Biochemist: The target is the ribosomal protein S18 acetylase RimI-like enzyme from Hyphomicrobiales: MSVTIRPARASEIGRLQDIERAAAIRFRDVGLDALAEGEPNDAAFIHSLMQHGEVLGAESEGALVGFVLAGRLDDALHIYEISVAPTHGGRGIGGALLDAIADRAHDRGMGALTLSTFADVPWNAPFYARRRFALVEESAWTPAFFVLRSLERAAGLPLERRIFMRKELS

The starting minibinder is: DYYYFLIYLLERKKKKGEIMKGVLEDLARHYPQFREKLEKAIERIDRGEFDDEDFAELLEEIRNR

This is the structural model for those sequences.
Amino acid sequence: MSVTIRPARASEIGRLQDIERAAAIRFRDVGLDALAEGEPNDAAFIHSLMQHGEVLGAESEGALVGFVLAGRLDDALHIYEISVAPTHGGRGIGGALLDAIADRAHDRGMGALTLSTFADVPWNAPFYARRRFALVEESAWTPAFFVLRSLERAAGLPLERRIFMRKELS
Amino acid sequence: DYYYFLIYLLERKKKKGEIMKGVLEDLARHYPQFREKLEKAIERIDRGEFDDEDFAELLEEIRNR
């Protein structure tokens, strides 16, 4: 199966939100029902990332089946969302999106990727750990991470299950 | 600009001031050398005297310590 990674178009924001909703359903399997039923990233934020950050889509047979949202945070490119449509899961598309966003970070002169994820969800931290993302200990958090944590708290996320991870791109 | 997307996300929150104060409180515990400055910033938030530029500048100062 052939997949092309390319910048997503503003006209495709609704499709990205649909993919995010569909991909989130699996969170019911790990006791995160509110997340499975929650709202995707809002269109205005996605659009701002298209203008000032990176929004890449994975296209298969003429339709997007996955995407990644990223933007500068500190000296790194922070991944705000990465989702693959369940109909196309298990085909390496998530890894292809990570490879593409790493290339974008390199082109921007950024030496790392960062993200926030669930420590105990198989398609979250374990997936990133296999791709050389490492836990960022709280002692190493930047002020930006404290802002992100507070935003997650305000969103009602179960903080005890959340971690930050970083991948060096040297 | 290092904090553009964070400020963007905060602007969309009804509880922006509360979130900002929570951040500054956490930072004061984590960076004791900035405690006095952070506590004064919290007081300025309560008085409506602390804007997004002030917040970004404080984050940058702490990051570059």
């Amino acid at each position: 199966m052939s997949v092309t990674i390319r910048p997503a178009r503003a006209s495709e924001i609704g499709r990205l939100q649909d993919i995010e909703r569909a991909a989130a359903i699996r969170f019911r399997d790990v006791g995160l029902d509110a997340l499975a039923e929650g709202e995707p990233n809002d269109a205005a934020f996605i659009h701002s990332l298209m203008q000032h950050g990176e929004v890449l889509g994975a296209e298969s047979e003429g339709a997007l089946v996955g995407f990644v949202l990223a933007g500068r945070l500190d000296d790194a490119l922070h991944i705000y969302e990465i989702s693959v449509a369940p109909t196309h899961g298990g085909r390496g598309i998530g890894g292809a999106l990570l490879d593409a966003i790493a290339d974008r970070a390199h082109d921007r002169g950024m030496g790392a990727l960062t993200l926030s994820t669930f420590a105990d969800v198989p398609w979250n931290a374990p997936f990133y750990a296999r791709r050389r993302f490492a836990l960022v200990e709280e002692s190493a958090w930047t002020p930006a991470f404290f802002v992100l944590r507070s935003l997650e708290r305000a969103a009602g996320l179960p903080l005890e299950r959340r971690i930050f991870m970083r991948k060096e791109l040297s | 600009d290092y904090y553009y997307f964070l400020i963007y996300l905060l602007e969309r929150k009804k509880k922006k001031g509360e979130i900002m104060k929570g951040v500054l409180e956490d930072l004061a515990r984590h960076y004791p050398q900035f405690r006095e400055k952070l506590e004064k910033a919290i007081e300025r938030i309560d008085r409506g005297e602390f804007d997004d530029e002030d917040f970004a500048e404080l984050l940058e100062e702490i990051r570059n310590r």

Every structure and binding outcome here is a computed prediction, not a measurement.

What happens with the binder substitutions L10->M, I19->Y, V23->T and I62->M?

Structural biologist: On the target, L10 touches V147 and L151, I19 meets S150 and A154, V23 meets F146 and V147, and I62 meets P143. Predicted binding is greatly reduced. Y19 gains a backbone hydrogen bond to S150, but M10 loses L151 and M62 only grazes P143. Poorer hydrophobic packing may be responsible, though no substitution can be singled out.

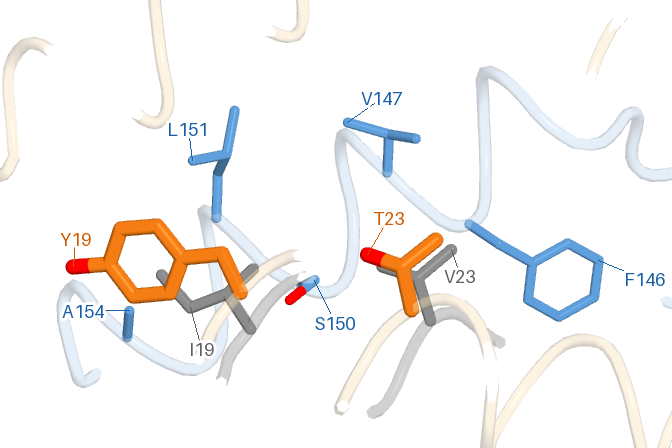
I19->Y and V23->T near target F146, V147 and S150, with old side chains gray, new ones orange and target residues blue. Here and below, any dashes link polar atoms that lie close in one sampled model; some don't hold up in repeat predictions, and the text doesn't count them.

Biochemist: Back on the starting design, what about L6->M, L9->M, V23->H and R63->H?

Structural biologist: The leucines and valine cover hydrophobic target residues including F45, L73 and V147, while R63 meets target D74 and P143. The variant comes out far behind in the prediction. It cannot be placed reliably, so the cause stays open.

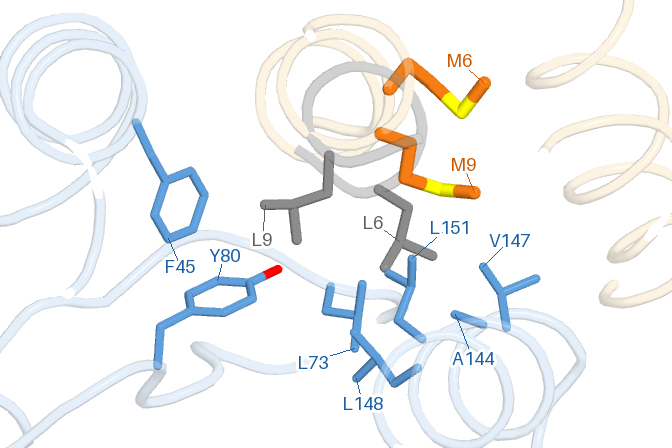
L6->M and L9->M with target F45, L73, V147 and L151.

Biochemist: And K13->Y with L59->V?

Structural biologist: K13 rests on target L151, and L59 on target P143 and V147. The pair is predicted to be very harmful. Y13 adds target A154, but V59 misses V147. Valine may be too short, though either substitution could be responsible.

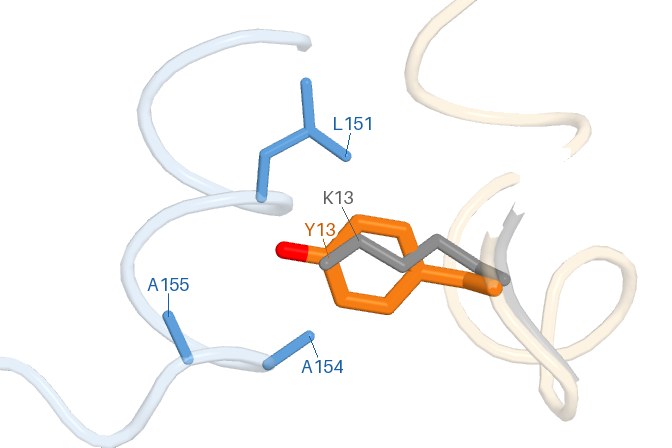
K13->Y beside target L151 and A154.

Biochemist: What does L9->Q do alone?

Structural biologist: L9, in the first helix, touches target F45 and L151. Predicted binding is essentially unchanged, and leucine stays. Glutamine keeps these contacts, suggesting that its methylene groups can stand in for leucine.

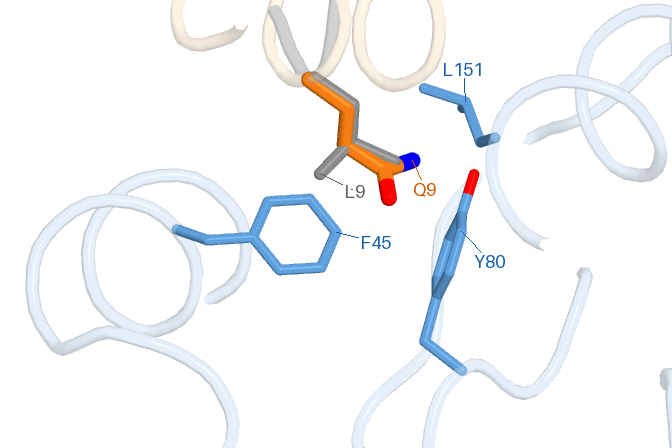
L9->Q beside target F45, Y80 and L151.

Biochemist: And L59->K alone?

Structural biologist: This fourth-helix leucine lies against target P143 and V147. The substitution is expected to reduce affinity sharply. No trustworthy bound arrangement emerges, but burying a charge against that nonpolar surface is plausibly costly.

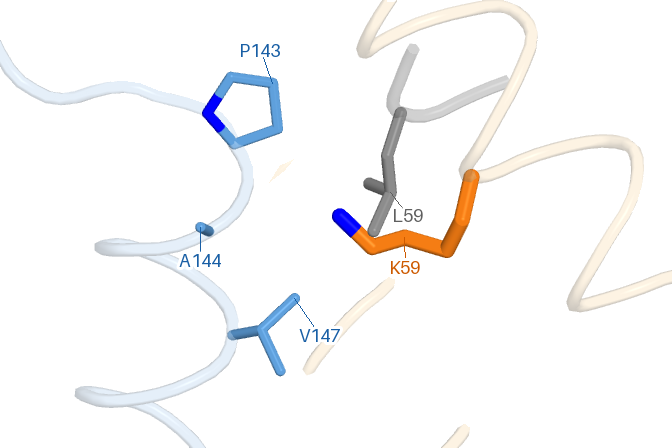
L59->K with target P143, A144 and V147.

Biochemist: How does Y31->W fare?

Structural biologist: From a loop, Y31 touches target P143 and hydrogen-bonds to the backbone of target W141. The variant is predicted to bind more tightly and becomes the working design. W31 gives up that bond, keeps P143 and adds target F146. The broader ring probably buries enough nonpolar surface to outweigh the loss.

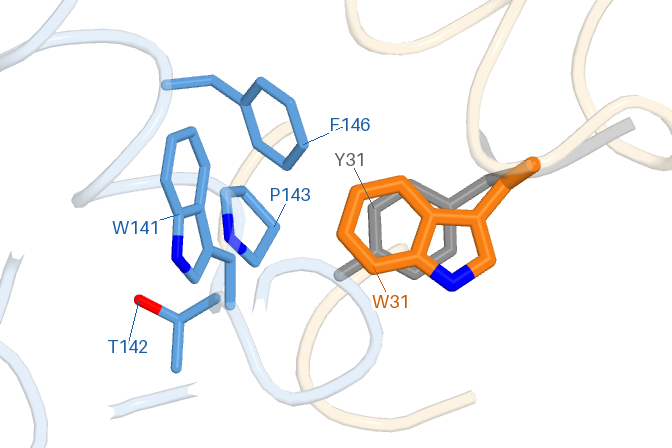
Y31->W near target W141, P143 and F146.

Biochemist: With W31 in place, what about F55->L?

Structural biologist: F55, in the fourth helix, touches target V147. The substitution is predicted to be harmless, but is not kept. L55 makes no lasting target contact, so the ring's contribution seems modest.

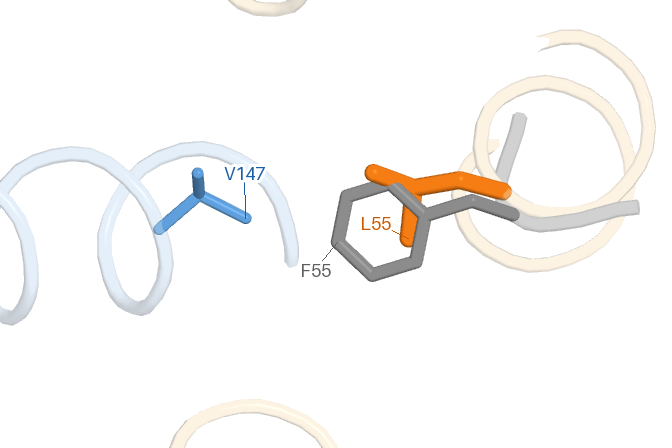
F55->L near target V147.

Biochemist: Suppose a round combines Y4->R, F5->W, Y8->L and F55->Q.

Structural biologist: On the target, Y4 touches H52, F5 nestles among residues including F45, L49 and Y80, Y8 hydrogen-bonds to the A44 backbone, and F55 meets V147. This variant is predicted to bind much more weakly. W5 bonds to the backbone of target R72 but loses F45 and Y80, leucine lacks tyrosine's bonding hydroxyl, and R4 and Q55 make little contact. Together they probably unseat the first helix.

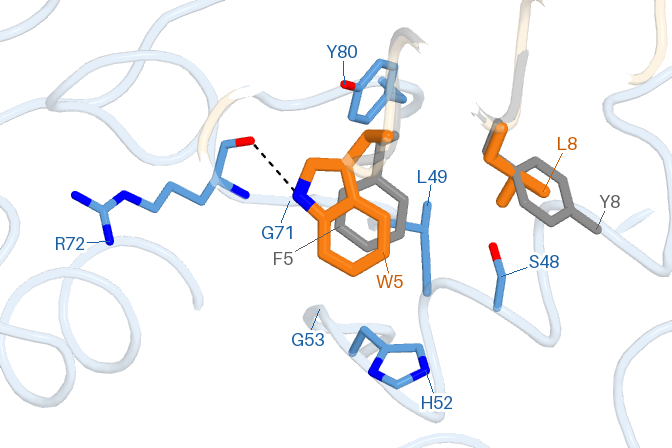
F5->W and Y8->L near target S48, L49, R72 and Y80.

Biochemist: What about F5->N with R12->P?

Structural biologist: F5 fills that pocket, and R12 forms a salt bridge with target D42. Predicted binding is reduced. N5 retains only target L49, and the bridge disappears. Either loss could matter, and proline may also distort the helix.

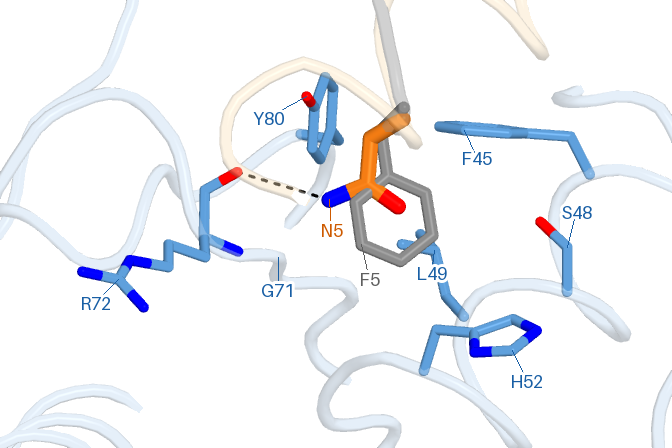
F5->N among target F45, L49, H52 and Y80.

Biochemist: And Y3->M, L6->Y, K13->S and L27->M?

Structural biologist: On the target, Y3 touches A144, L6 meets L73, A144, V147 and L148, K13 meets L151, and L27 meets P143 and F146. The set comes out behind in the prediction. M27 keeps its partners, but M3 and S13 disengage and Y6 loses L148, so several small packing losses may add up.

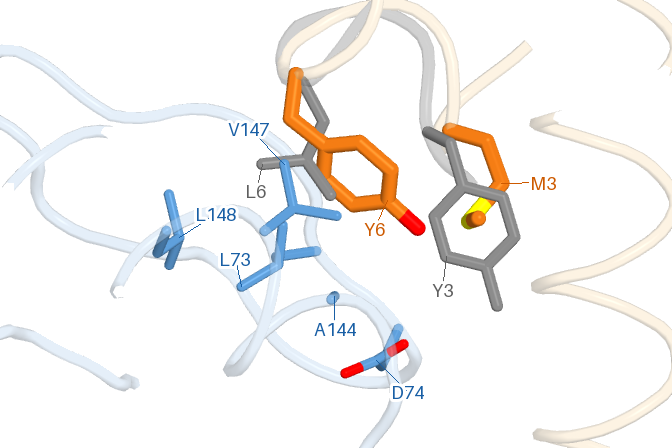
L6->Y and Y3->M near target L73, A144 and L148.

Biochemist: What does L27->F do by itself?

Structural biologist: L27, in the second helix, lies on target P143 and F146. Predicted binding is about the same, so leucine stays. The ring keeps those partners, while binder L10 and L59 lose target V147. Extra bulk seems tolerated without adding anything.

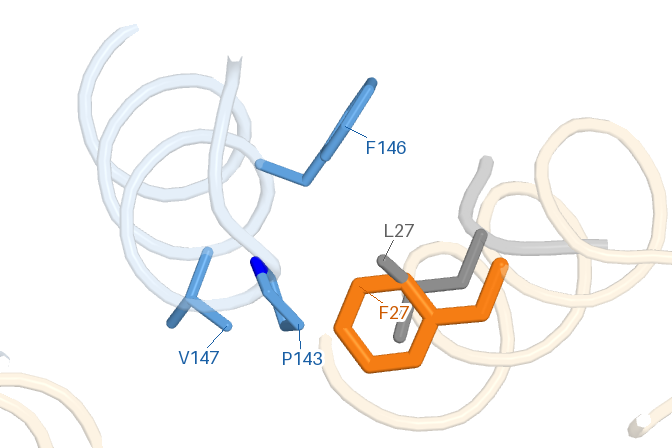
L27->F beside target P143, F146 and V147.

Biochemist: How about G22->Q, V23->Y, H30->V and L59->M?

Structural biologist: On the target, G22 just brushes S150, V23 touches V147, H30 meets E138 and F146, and L59 meets P143 and V147. The combination is predicted to be very harmful. Q22 gains target R153 and M59 gains target A144, while V30 loses E138. These contacts do not explain so large a drop.

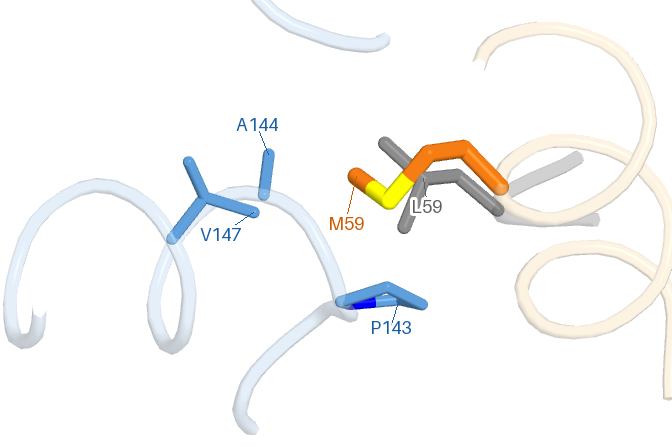
L59->M beside target P143, A144 and V147.

Biochemist: And Y3->F?

Structural biologist: Y3, in the opening loop, rests on target A144. The substitution is predicted to be harmless and is not adopted. F3 keeps that contact, suggesting the hydroxyl matters little in this design.

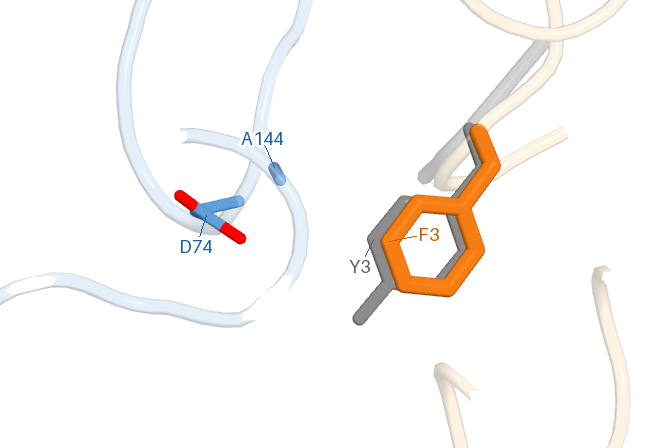
Y3->F near target D74 and A144.

Biochemist: What follows from Y3->L, F5->I, L9->F and I62->Q?

Structural biologist: On the target, Y3 touches A144, F5 occupies its pocket, L9 meets F45, Y80 and L151, and I62 meets P143. Predicted binding is strongly reduced. L3 keeps A144, but I5 and F9 retain only F45, Q62 scarcely reaches P143, and binder Y8 loses its hydrogen bond. An underfilled pocket is one likely contributor.

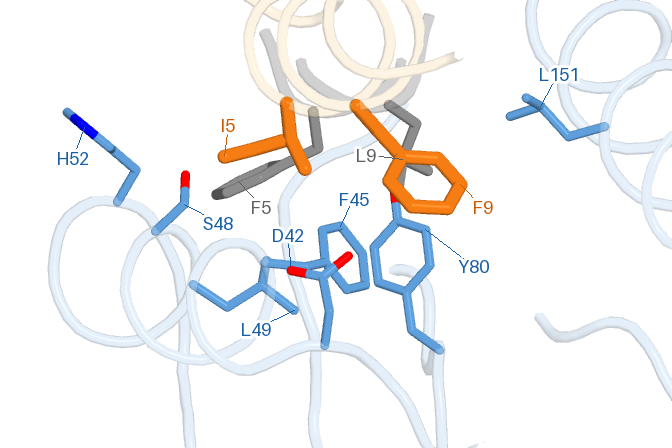
F5->I and L9->F among target F45, L49, Y80 and L151.

Biochemist: What about D26->K with R63->Y?

Structural biologist: D26 touches target F146 and forms a salt bridge with target R153, while R63 touches target P143 and bridges to target D74. The pair is expected to enhance affinity, and both enter the working design. The bridges vanish, and K26 puts a positive charge near R153. However, Y63 spreads across target D74, D75, T142 and P143 and hydrogen-bonds to D75. That fit may outweigh the electrostatic cost, though the two effects are not separated.

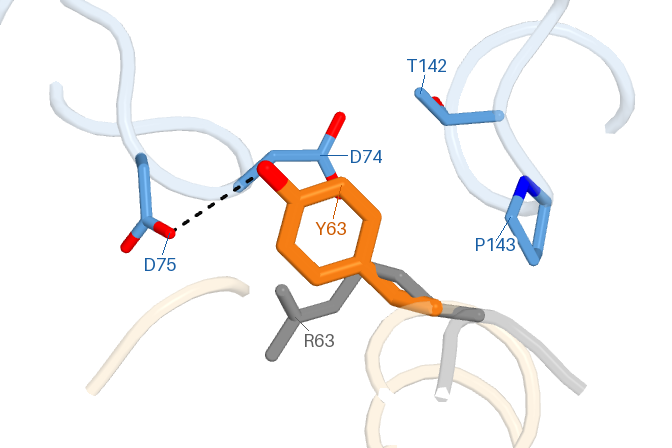
R63->Y beside target D74, D75, T142 and P143.

Biochemist: And Y2->P, K13->Q, G22->E and R65->S?

Structural biologist: Y2 touches target R72 and D74, and K13 touches target L151, while G22 and R65 have no stable partner. The set comes out ahead in the prediction and is carried forward. P2 adds a hydrogen bond between its backbone and that of D74, Q13 keeps L151, and S65 stays free. E22 hydrogen-bonds to target S150 and forms a salt bridge with target R153, which is no longer close to the charge of binder K26. Better charge pairing and a stiffer loop may both help, but neither is isolated.

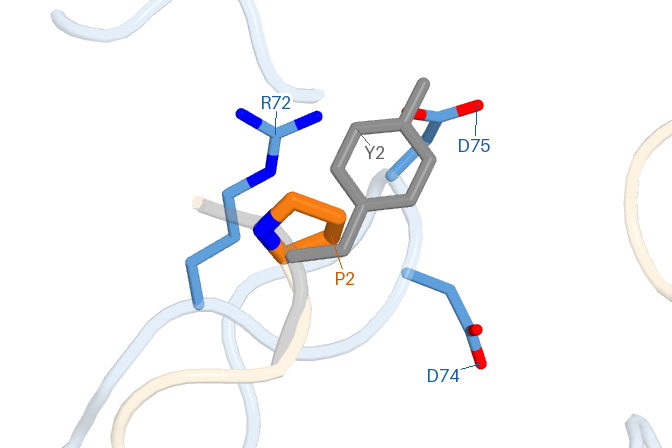
Y2->P beside target R72, D74 and D75.

Biochemist: Which design is best overall?

Structural biologist: The one carrying Y2->P, K13->Q, G22->E, D26->K, Y31->W, R63->Y and R65->S, which is predicted to bind much more tightly than the start: DPYYFLIYLLERQKKKGEIMKEVLEKLARHWPQFREKLEKAIERIDRGEFDDEDFAELLEEIYNS

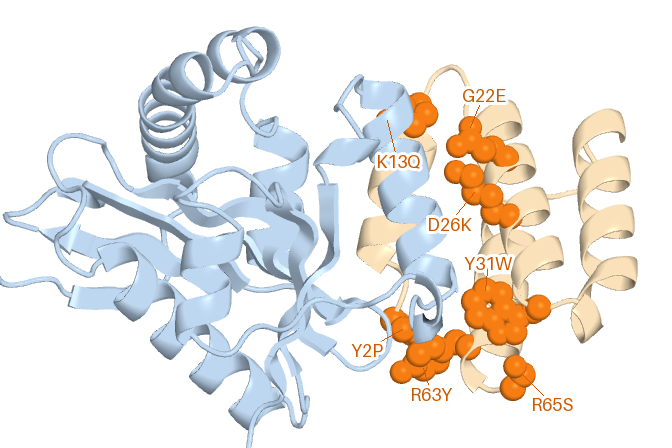
The final complex, with the target pale blue, the binder pale orange and substituted side chains as orange spheres.

Biochemist: So what does this target want from a binder?

Structural biologist: The predictions favor a closely fitted hydrophobic center. Binder F5 fills the pocket around target F45, L49 and Y80, with L6 and Y8 alongside. Binder V23, L27, L59 and I62 cover the ridge of target P143, F146 and V147, where tryptophan at binder position 31 helps on its own.

Around that center, they favor polar partners: binder R12 for target D42, E22 for target S150 and R153, Y63 for target D75, and the P2 backbone for target D74. Support for these comes only from combined substitutions.

Glutamine at binder position 9, phenylalanine at 3 or 27 and leucine at 55 are each tolerated. The predictions argue most directly against lysine at 59. Every round replacing F5, L6, V23 or I62 also falls behind, although always with other substitutions present, so those residues are safest left in place.